Side-chain replacements in a nanobody modelled against an actinomycete DNA-binding protein

The target was a DNA-binding protein from Actinomycetes, possibly a single domain of it: MDANVIASLDPIRLAGARCAECGTTTFPAQADCPRCARRTMNRIELPTEGVLWTWTTQTFQPKAPYAAPSTGFEPFPVGYVDLGDVIVEARLEADPEALRVGTRMRLVPLTLLVDGGQPVIGYAFAPATGGSA

The starting binder was a nanobody of 122 residues: QVQLQESGGGLVQAGGSLRLSCAVSGSISSIKRMDWYRQAPGKQRELVASLLSFDRTDYADSVKGRFTITRDNAKNTVYLQMNSLKPEDTAVYYCHARVPDPDNPGISFAYWGQGTQVTVSS

In silico complex, binder last:
């Protein structure tokens, strides 16, 4: 698991970084500030909810660590989720017919593949349903 | 590059109103998040109002119903309308923006204005 992407798994949290000098925020986490060009980034946990900024369908089988199901590759939605402080690219766990720009989204774990009987866990965003929205 | 310039602060009687302006140099459309913060003497800077993606707004509980954040794209300006002002609203008010890097949206730049003083007398 890349610690610069996933800060923890239970509960799932994404890792980012924020510059102590200028406030620049990144995902994934990194040590160098891309604005200041100094090693001024402090690691942070990113918010777990956001809104769908834009999305598309992944129509080609991605490279590793993705593994197609035994029934073959099927397209899936991928999008940018605006967390307020930073925008994160992610696979979307939703029926494409239900996706709208501006949909409230929540962070969820995603099993990418099983390696030697052990799941490899990534992340995705799914619609945040449960309020009066 | 984005630069922010606040104006509209001043002295006002309790119960009065002020409108703060935050003039944005550069394209206001590149900004994904605009905020107003305030800092009273001896206190930590606190978030007051946010204008988020898709015109969503959020407010600190202490100002809900009294303050309104709005955006005028034609004038490249964000406003904070402050009504029913209380002495507790006395602070330096700061405009803040977040702008994603268009090539790498996982990088988000922060910009601050210099602040404008609001003083509410009883």
């Amino acid at each position: 698991m890349d610690a610069n992407v996933i800060a923890s798994l239970d509960p799932i949290r994404l890792a980012g970084a924020r510059c102590a000098e200028c406030g620049t925020t990144t995902f994934p986490a990194q040590a160098d500030c891309p604005r200041c060009a100094r090693r001024t980034m402090n690691r942070i946990e990113l918010p777990t909810e956001g809104v769908l900024w834009t999305w598309t369908t992944q129509t080609f089988q991605p490279k590793a660590p993705y593994a197609a199901p035994s029934t073959g590759f099927e397209p899936f939605p991928v999008g940018y989720v605006d967390l307020g402080d930073v925008i994160v690219e992610a696979r979307l766990e939703a029926d494409p017919e239900a996706l709208r720009v501006g949909t409230r989204m929540r962070l969820v774990p995603l099993t990418l593949l099983v390696d030697g009987g052990q799941p490899v866990i990534g992340y995705a965003f799914a619609p945040a349903t449960g309020g009066s929205a | 590059q984005v630069q922010l310039q606040e104006s509209g602060g001043g002295l006002v009687q309790a119960g009065g109103s002020l409108r703060l302006s935050c003039a944005v140099s550069g394209s206001i459309s590149s900004i994904k998040r605009m905020d107003w913060y305030r800092q009273a003497p001896g206190k930590q800077r606190e978030l007051v109002a946010s204008l988020l993606s898709f015109d969503r707004t959020d407010y600190a509980d202490s100002v809900k119903g009294r303050f309104t954040i709005t955006r005028d794209n034609a004038k490249n300006t964000v406003y904070l309308q402050m009504n029913s002002l209380k002495p507790e609203d006395t602070a330096v008010y700061y405009c803040h923006a977040r702008v994603p890097d268009p090539d790498n949206p996982g990088i988000s730049f922060a910009y601050w204005g210099q602040g404008t003083q609001v003083t509410v007398s009883s």

Residues were numbered sequentially along each chain, without an antibody numbering scheme. The site comprised target strands and loops around residues 23 to 27, 34 to 35, 51 to 53 and 80 to 87. The binder's CDR1 lay by target Trp53, Gly84 and Asp85, and CDR2 by Val51, Trp53 and Asp82, while CDR3 paired its backbone with Thr25, Phe27 and Ile87 and reached Arg35. All structures and outcomes here came from prediction, and no affinity was measured. Each candidate was built on and compared with the reference, the best design up to that point.

Aspartate in place of Tyr111, in CDR3, was predicted to be neutral. The tyrosine had packed against target Arg35, and the aspartate formed a salt bridge with it instead. The two interactions appeared to be of similar value, and the starting design remained the reference.

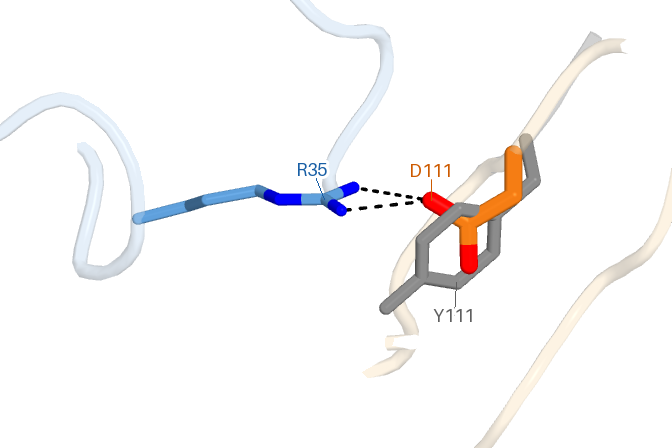
Aspartate in place of binder Tyr111 near target Arg35, with the old side chain gray, the new one orange and target residues blue. Dashes in these pictures mark polar contacts in a single prediction; the description keeps to bonds found in a majority of the models.

Asparagine in place of Ser53, in CDR2, was predicted to impair binding severely. Both residues hydrogen-bonded to target Asp82, but with asparagine the binder's neighboring Phe54 lost its packing against target Trp53. The longer side chain may have displaced that ring, and serine was retained.

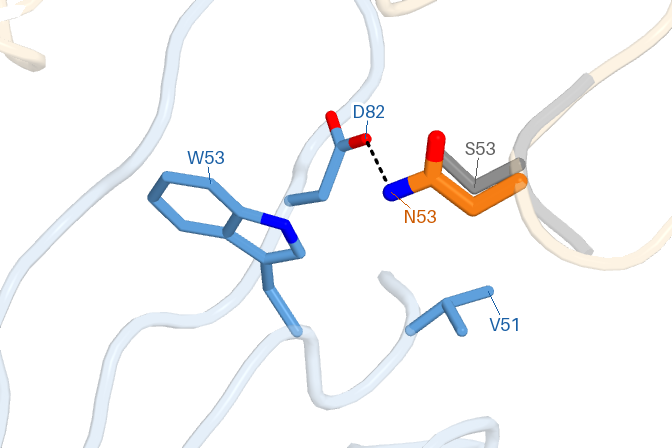
Asparagine in place of binder Ser53, with target Val51, Trp53 and Asp82.

Leucine in place of Pro100, in CDR3, came out ahead in the prediction. Like proline, it packed against target Ile87. Binder Lys32, however, left target Trp53, forming a salt bridge with Asp82, a hydrogen bond to the Gly84 backbone and a contact with Asp85. The gain could have come from this rearrangement or from a longer hydrophobic side chain on a freer backbone. This candidate became the reference.

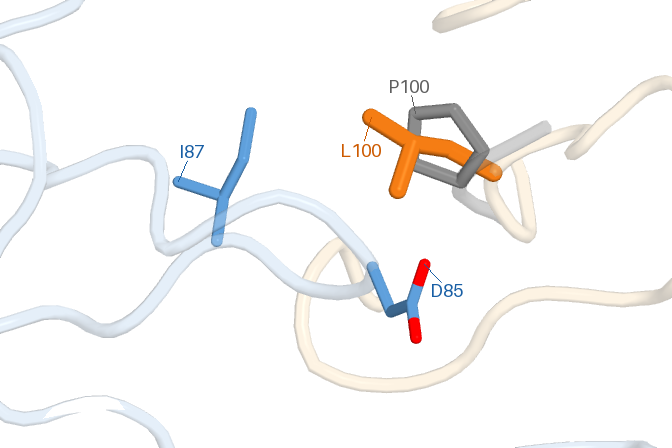
Leucine in place of binder Pro100, with target Asp85 and Ile87.

Threonine in place of Ser53 made no clear difference to the prediction and was not adopted. It preserved the hydrogen bond to target Asp82, suggesting that the position had room for an added methyl group as long as a hydroxyl stayed close to the backbone.

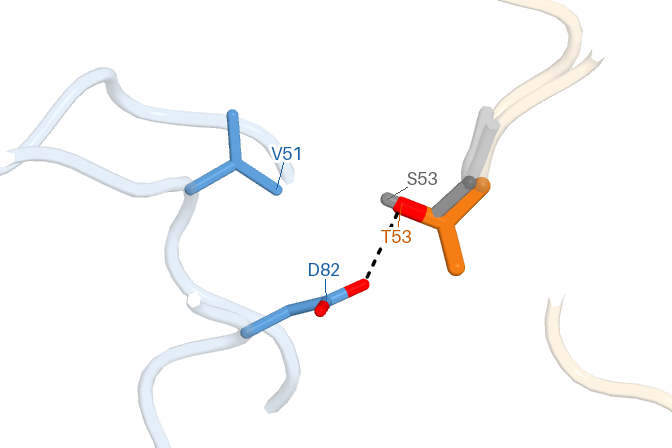
Threonine in place of binder Ser53, with target Val51 and Asp82.

Isoleucine in place of Lys32, in CDR1, together with tyrosine in place of Phe109, in CDR3, was predicted to stabilize the complex. Isoleucine still touched target Asp85 but gave up the lysine's interactions with Asp82, Gly84 and Ile87. Tyrosine lay against target Thr24 and Arg35, as phenylalanine had. The lysine's salt bridge was evidently dispensable in this combination, but the contacts did not explain the gain, and neither replacement was tested alone. Both entered the new reference.

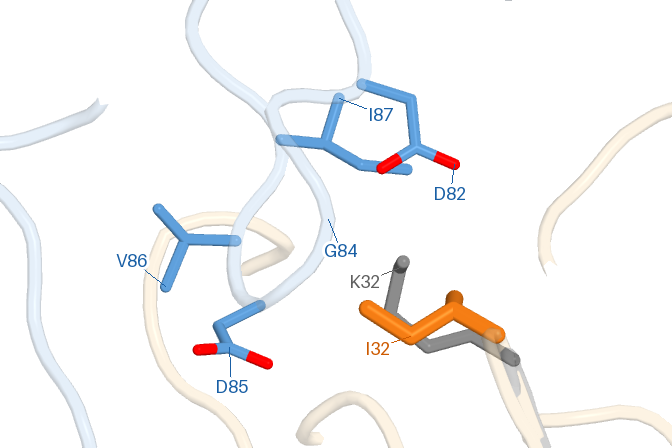
Isoleucine in place of binder Lys32, with target Asp82 and Gly84 through Ile87.

With glutamine in place of Gly106, in CDR3, the candidate came out level in the prediction. The backbone pairing with target Phe27 persisted, while the new side chain hydrogen-bonded to the backbones of Phe27 and Glu89 and rested on Phe27 and Val88. The cost of ordering and desolvating a flexible polar group may have offset these additions. Glycine stayed.

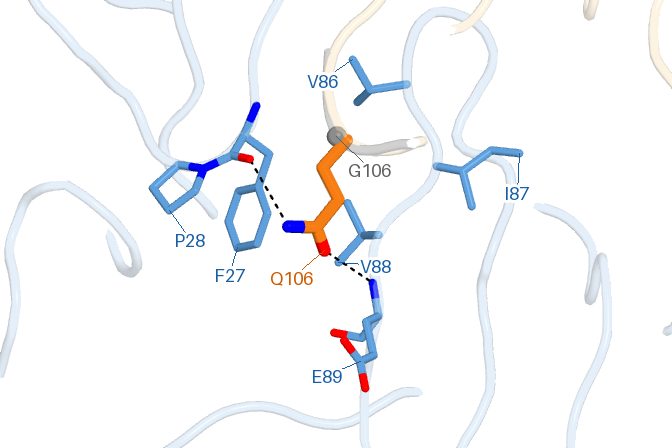
Glutamine in place of binder Gly106, with target Phe27, Val88 and Glu89 among the residues drawn.

Tyrosine in place of Arg98 and asparagine in place of Tyr109, both in CDR3, were strongly disfavored by the calculation. Tyr98 kept the arginine's hydrogen bonds to target Thr25 and the Gly23 backbone, and turned a like-charge encounter with target Arg18 into a hydrogen bond, but it could not form the salt bridge to Asp85. Asn109 only grazed target Thr24 and Arg35. Binder Arg33 also lost its bridge to target Asp85, and binder Pro105 its backbone bond to target Ile87. New hydrophobic contacts from the binder's Ile32 and Leu100 apparently did not compensate. The loss could not be apportioned between the replacements, and both were discarded.

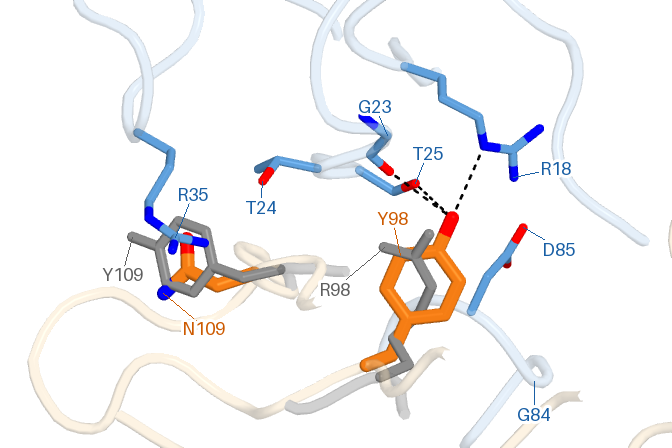
Tyrosine in place of binder Arg98 and asparagine in place of Tyr109, with target Arg18, Gly23 through Thr25, Arg35 and Asp85.

Isoleucine in place of Arg33, in CDR1, was predicted to be highly deleterious and was dropped. The arginine had formed a salt bridge with target Asp85, which a hydrocarbon side chain cannot do. The candidate could not be placed reliably on the target, suggesting that this charge pair helped fix the binder's orientation.

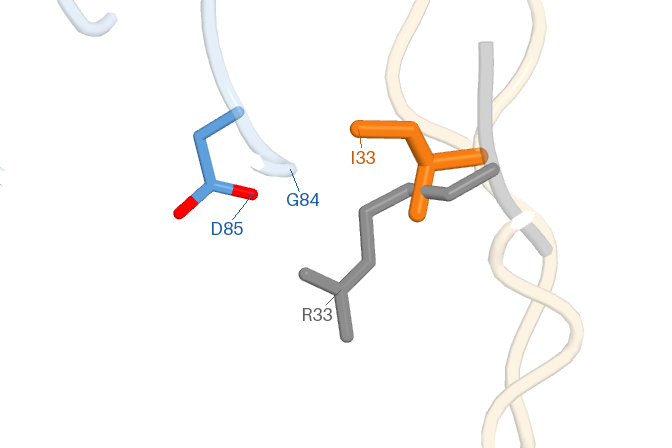
Isoleucine in place of binder Arg33, overlaid on the reference pose, with target Gly84 and Asp85.

Leucine in place of Arg56, in CDR2, came out behind in the prediction. Arginine had packed against target Val51, whereas leucine made only glancing contact. Although valine is a natural partner for a hydrophobic residue, the arginine's longer reach seemed to matter more, and it was kept.

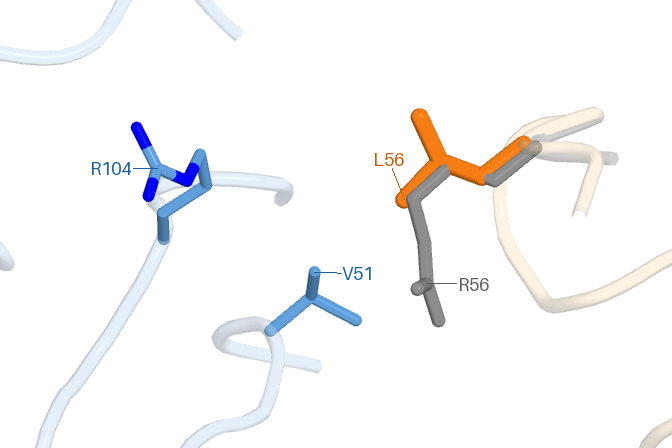
Leucine in place of binder Arg56, with target Val51 and Arg104.

The calculation neither favored nor disfavored isoleucine in place of Leu100. It kept the contact with target Ile87 and added one with Trp53, while binder Gly106 gained a backbone hydrogen bond to target Ile87. Either isomer appeared to suit this hydrophobic surface, and leucine remained in the reference.

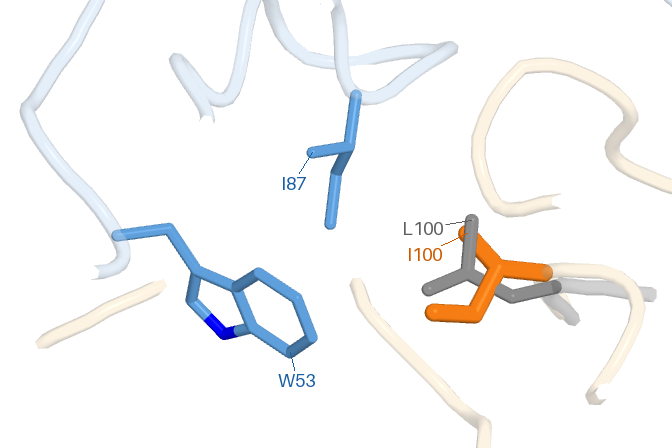
Isoleucine in place of binder Leu100, with target Trp53 and Ile87.

Valine in place of Met34, in CDR1, was predicted to leave binding essentially unchanged. Neither residue was in sustained contact with the target, which probably explained the indifference. The replacement was not carried forward.

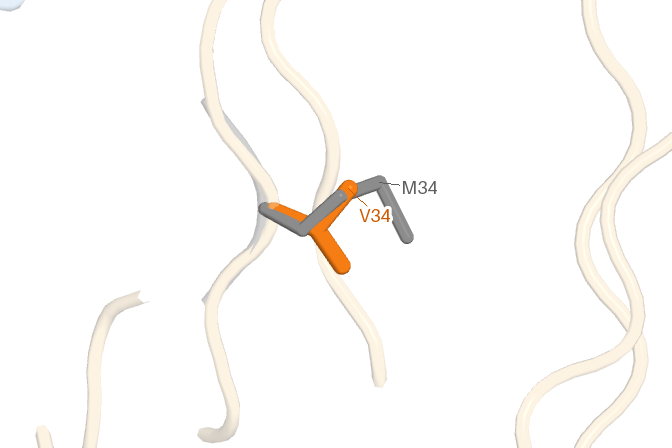
Valine in place of binder Met34, with no target residue near enough to be drawn.

Tyrosine in place of Arg98, combined with leucine in place of Ala110 in CDR3, was predicted to destabilize the complex markedly and was set aside. Leu110 reproduced the alanine's contact with target Gly23 and its backbone hydrogen bond to Arg35. Tyr98 still touched target Asp85 but lost the salt bridge and the hydrogen bonds to Gly23 and Thr25. Binder Arg33 again lost its own bridge to Asp85, lying against target Gly84 instead. The shared pattern in both Tyr98 candidates pointed to the removal of Arg98 as a likely cause, although that replacement was never isolated.

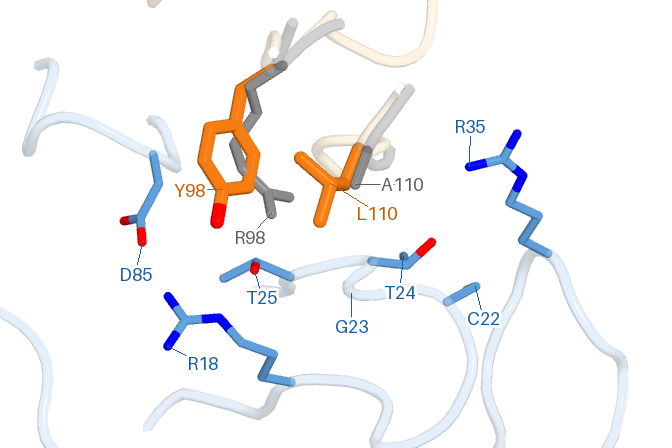
Tyrosine in place of binder Arg98 and leucine in place of Ala110, with target Arg18, Cys22 through Thr25, Arg35 and Asp85.

Threonine in place of Ser53, now on the reference carrying Ile32, Leu100 and Tyr109, was again predicted to be neutral. The hydrogen bond to target Asp82 held, consistent with the two small hydroxyl residues being interchangeable here. Serine stayed.

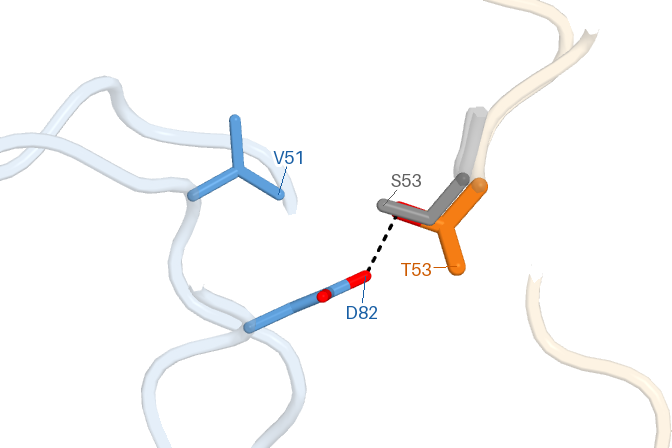
Threonine in place of binder Ser53, beside target Val51 and Asp82.

Methionine in place of Leu100 came out even with the reference in the prediction and was not taken up. It packed against target Trp53 instead of Ile87, and binder Gly106 again gained a backbone bond to target Ile87. The position seemed to accept several sizeable aliphatic side chains, whichever of the two target residues they covered.

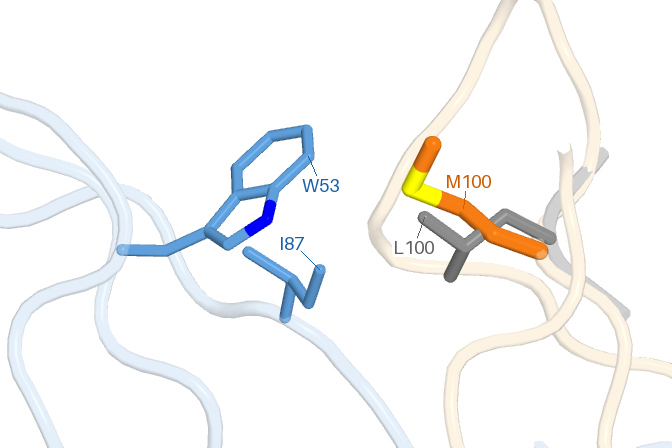
Methionine in place of binder Leu100, with target Trp53 and Ile87.

Threonine in place of Arg33 was heavily disfavored by the calculation. The arginine's salt bridge to target Asp85 was no longer possible, and no dependable binding geometry emerged. A short polar residue thus served no better than isoleucine, implying a need for arginine's charge, its length or both. The reference was unchanged.

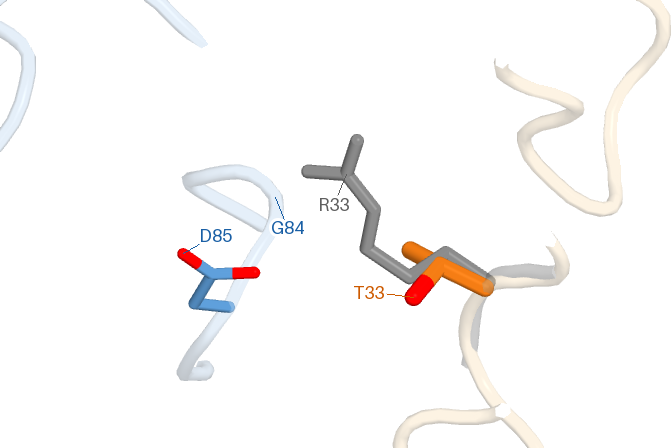
Threonine in place of binder Arg33, overlaid on the reference pose, with target Gly84 and Asp85.

Valine in place of Met34, with glycine in place of Leu52 in CDR2, was predicted to impair binding. Neither position touched the target consistently, before or after. Nevertheless, binder Ile32 lost its contact with target Asp85, and binder Arg33 gained a hydrogen bond to the target's Gly84 backbone. Because valine alone had been neutral, the glycine was the likelier cause, perhaps by removing support for the binding loops. Neither was kept.

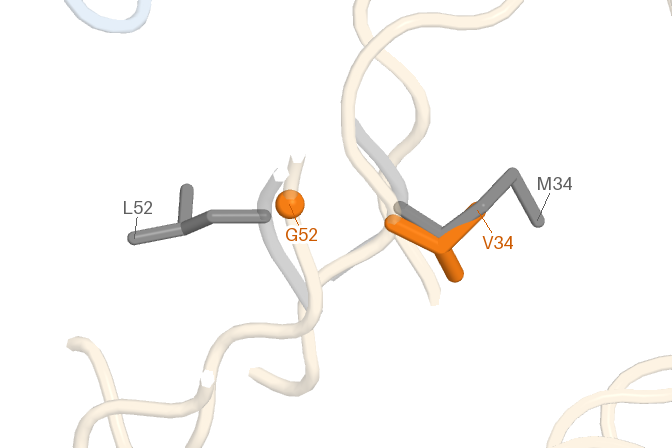
Valine in place of binder Met34 and glycine in place of Leu52, with no target residue near enough to be drawn.

The best design carried isoleucine in place of Lys32, leucine in place of Pro100 and tyrosine in place of Phe109. It came out far ahead of the start in the prediction, with a confidently modelled interface: QVQLQESGGGLVQAGGSLRLSCAVSGSISSIIRMDWYRQAPGKQRELVASLLSFDRTDYADSVKGRFTITRDNAKNTVYLQMNSLKPEDTAVYYCHARVLDPDNPGISYAYWGQGTQVTVSS

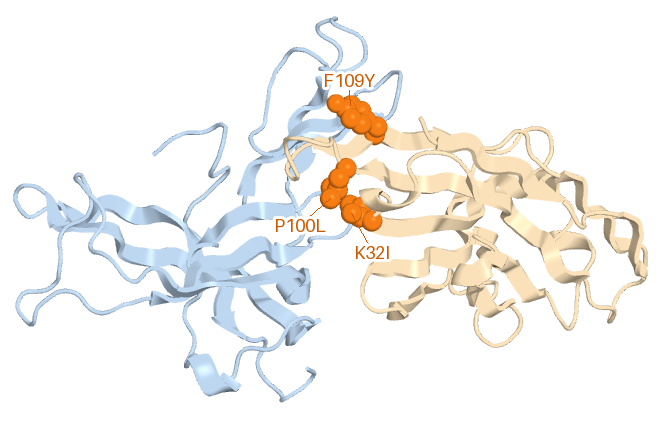
The final complex, with the target pale blue, the binder pale orange and side chains that differ from the start as orange spheres.

The predictions favored a binder that met target Asp85 with arginines at positions 33 and, less certainly, 98. In CDR2 they favored serine or threonine at 53 for target Asp82, with Phe54 left covering target Val51 and Trp53, and the long Arg56 reaching Val51. Position 100 was best filled by leucine, isoleucine or methionine near target Ile87 and Trp53. Ile32 and Tyr109 were favored as a pair, the latter keeping an aromatic ring against target Thr24 and Arg35. The CDR3 backbone remained paired with target Thr25, Phe27 and Ile87, while binder positions 106 and 111 tolerated a polar or charged alternative without gain. The calculations argued against short uncharged residues at 33, asparagine at 53, leucine at 56 and, probably, tyrosine at 98 and glycine at 52.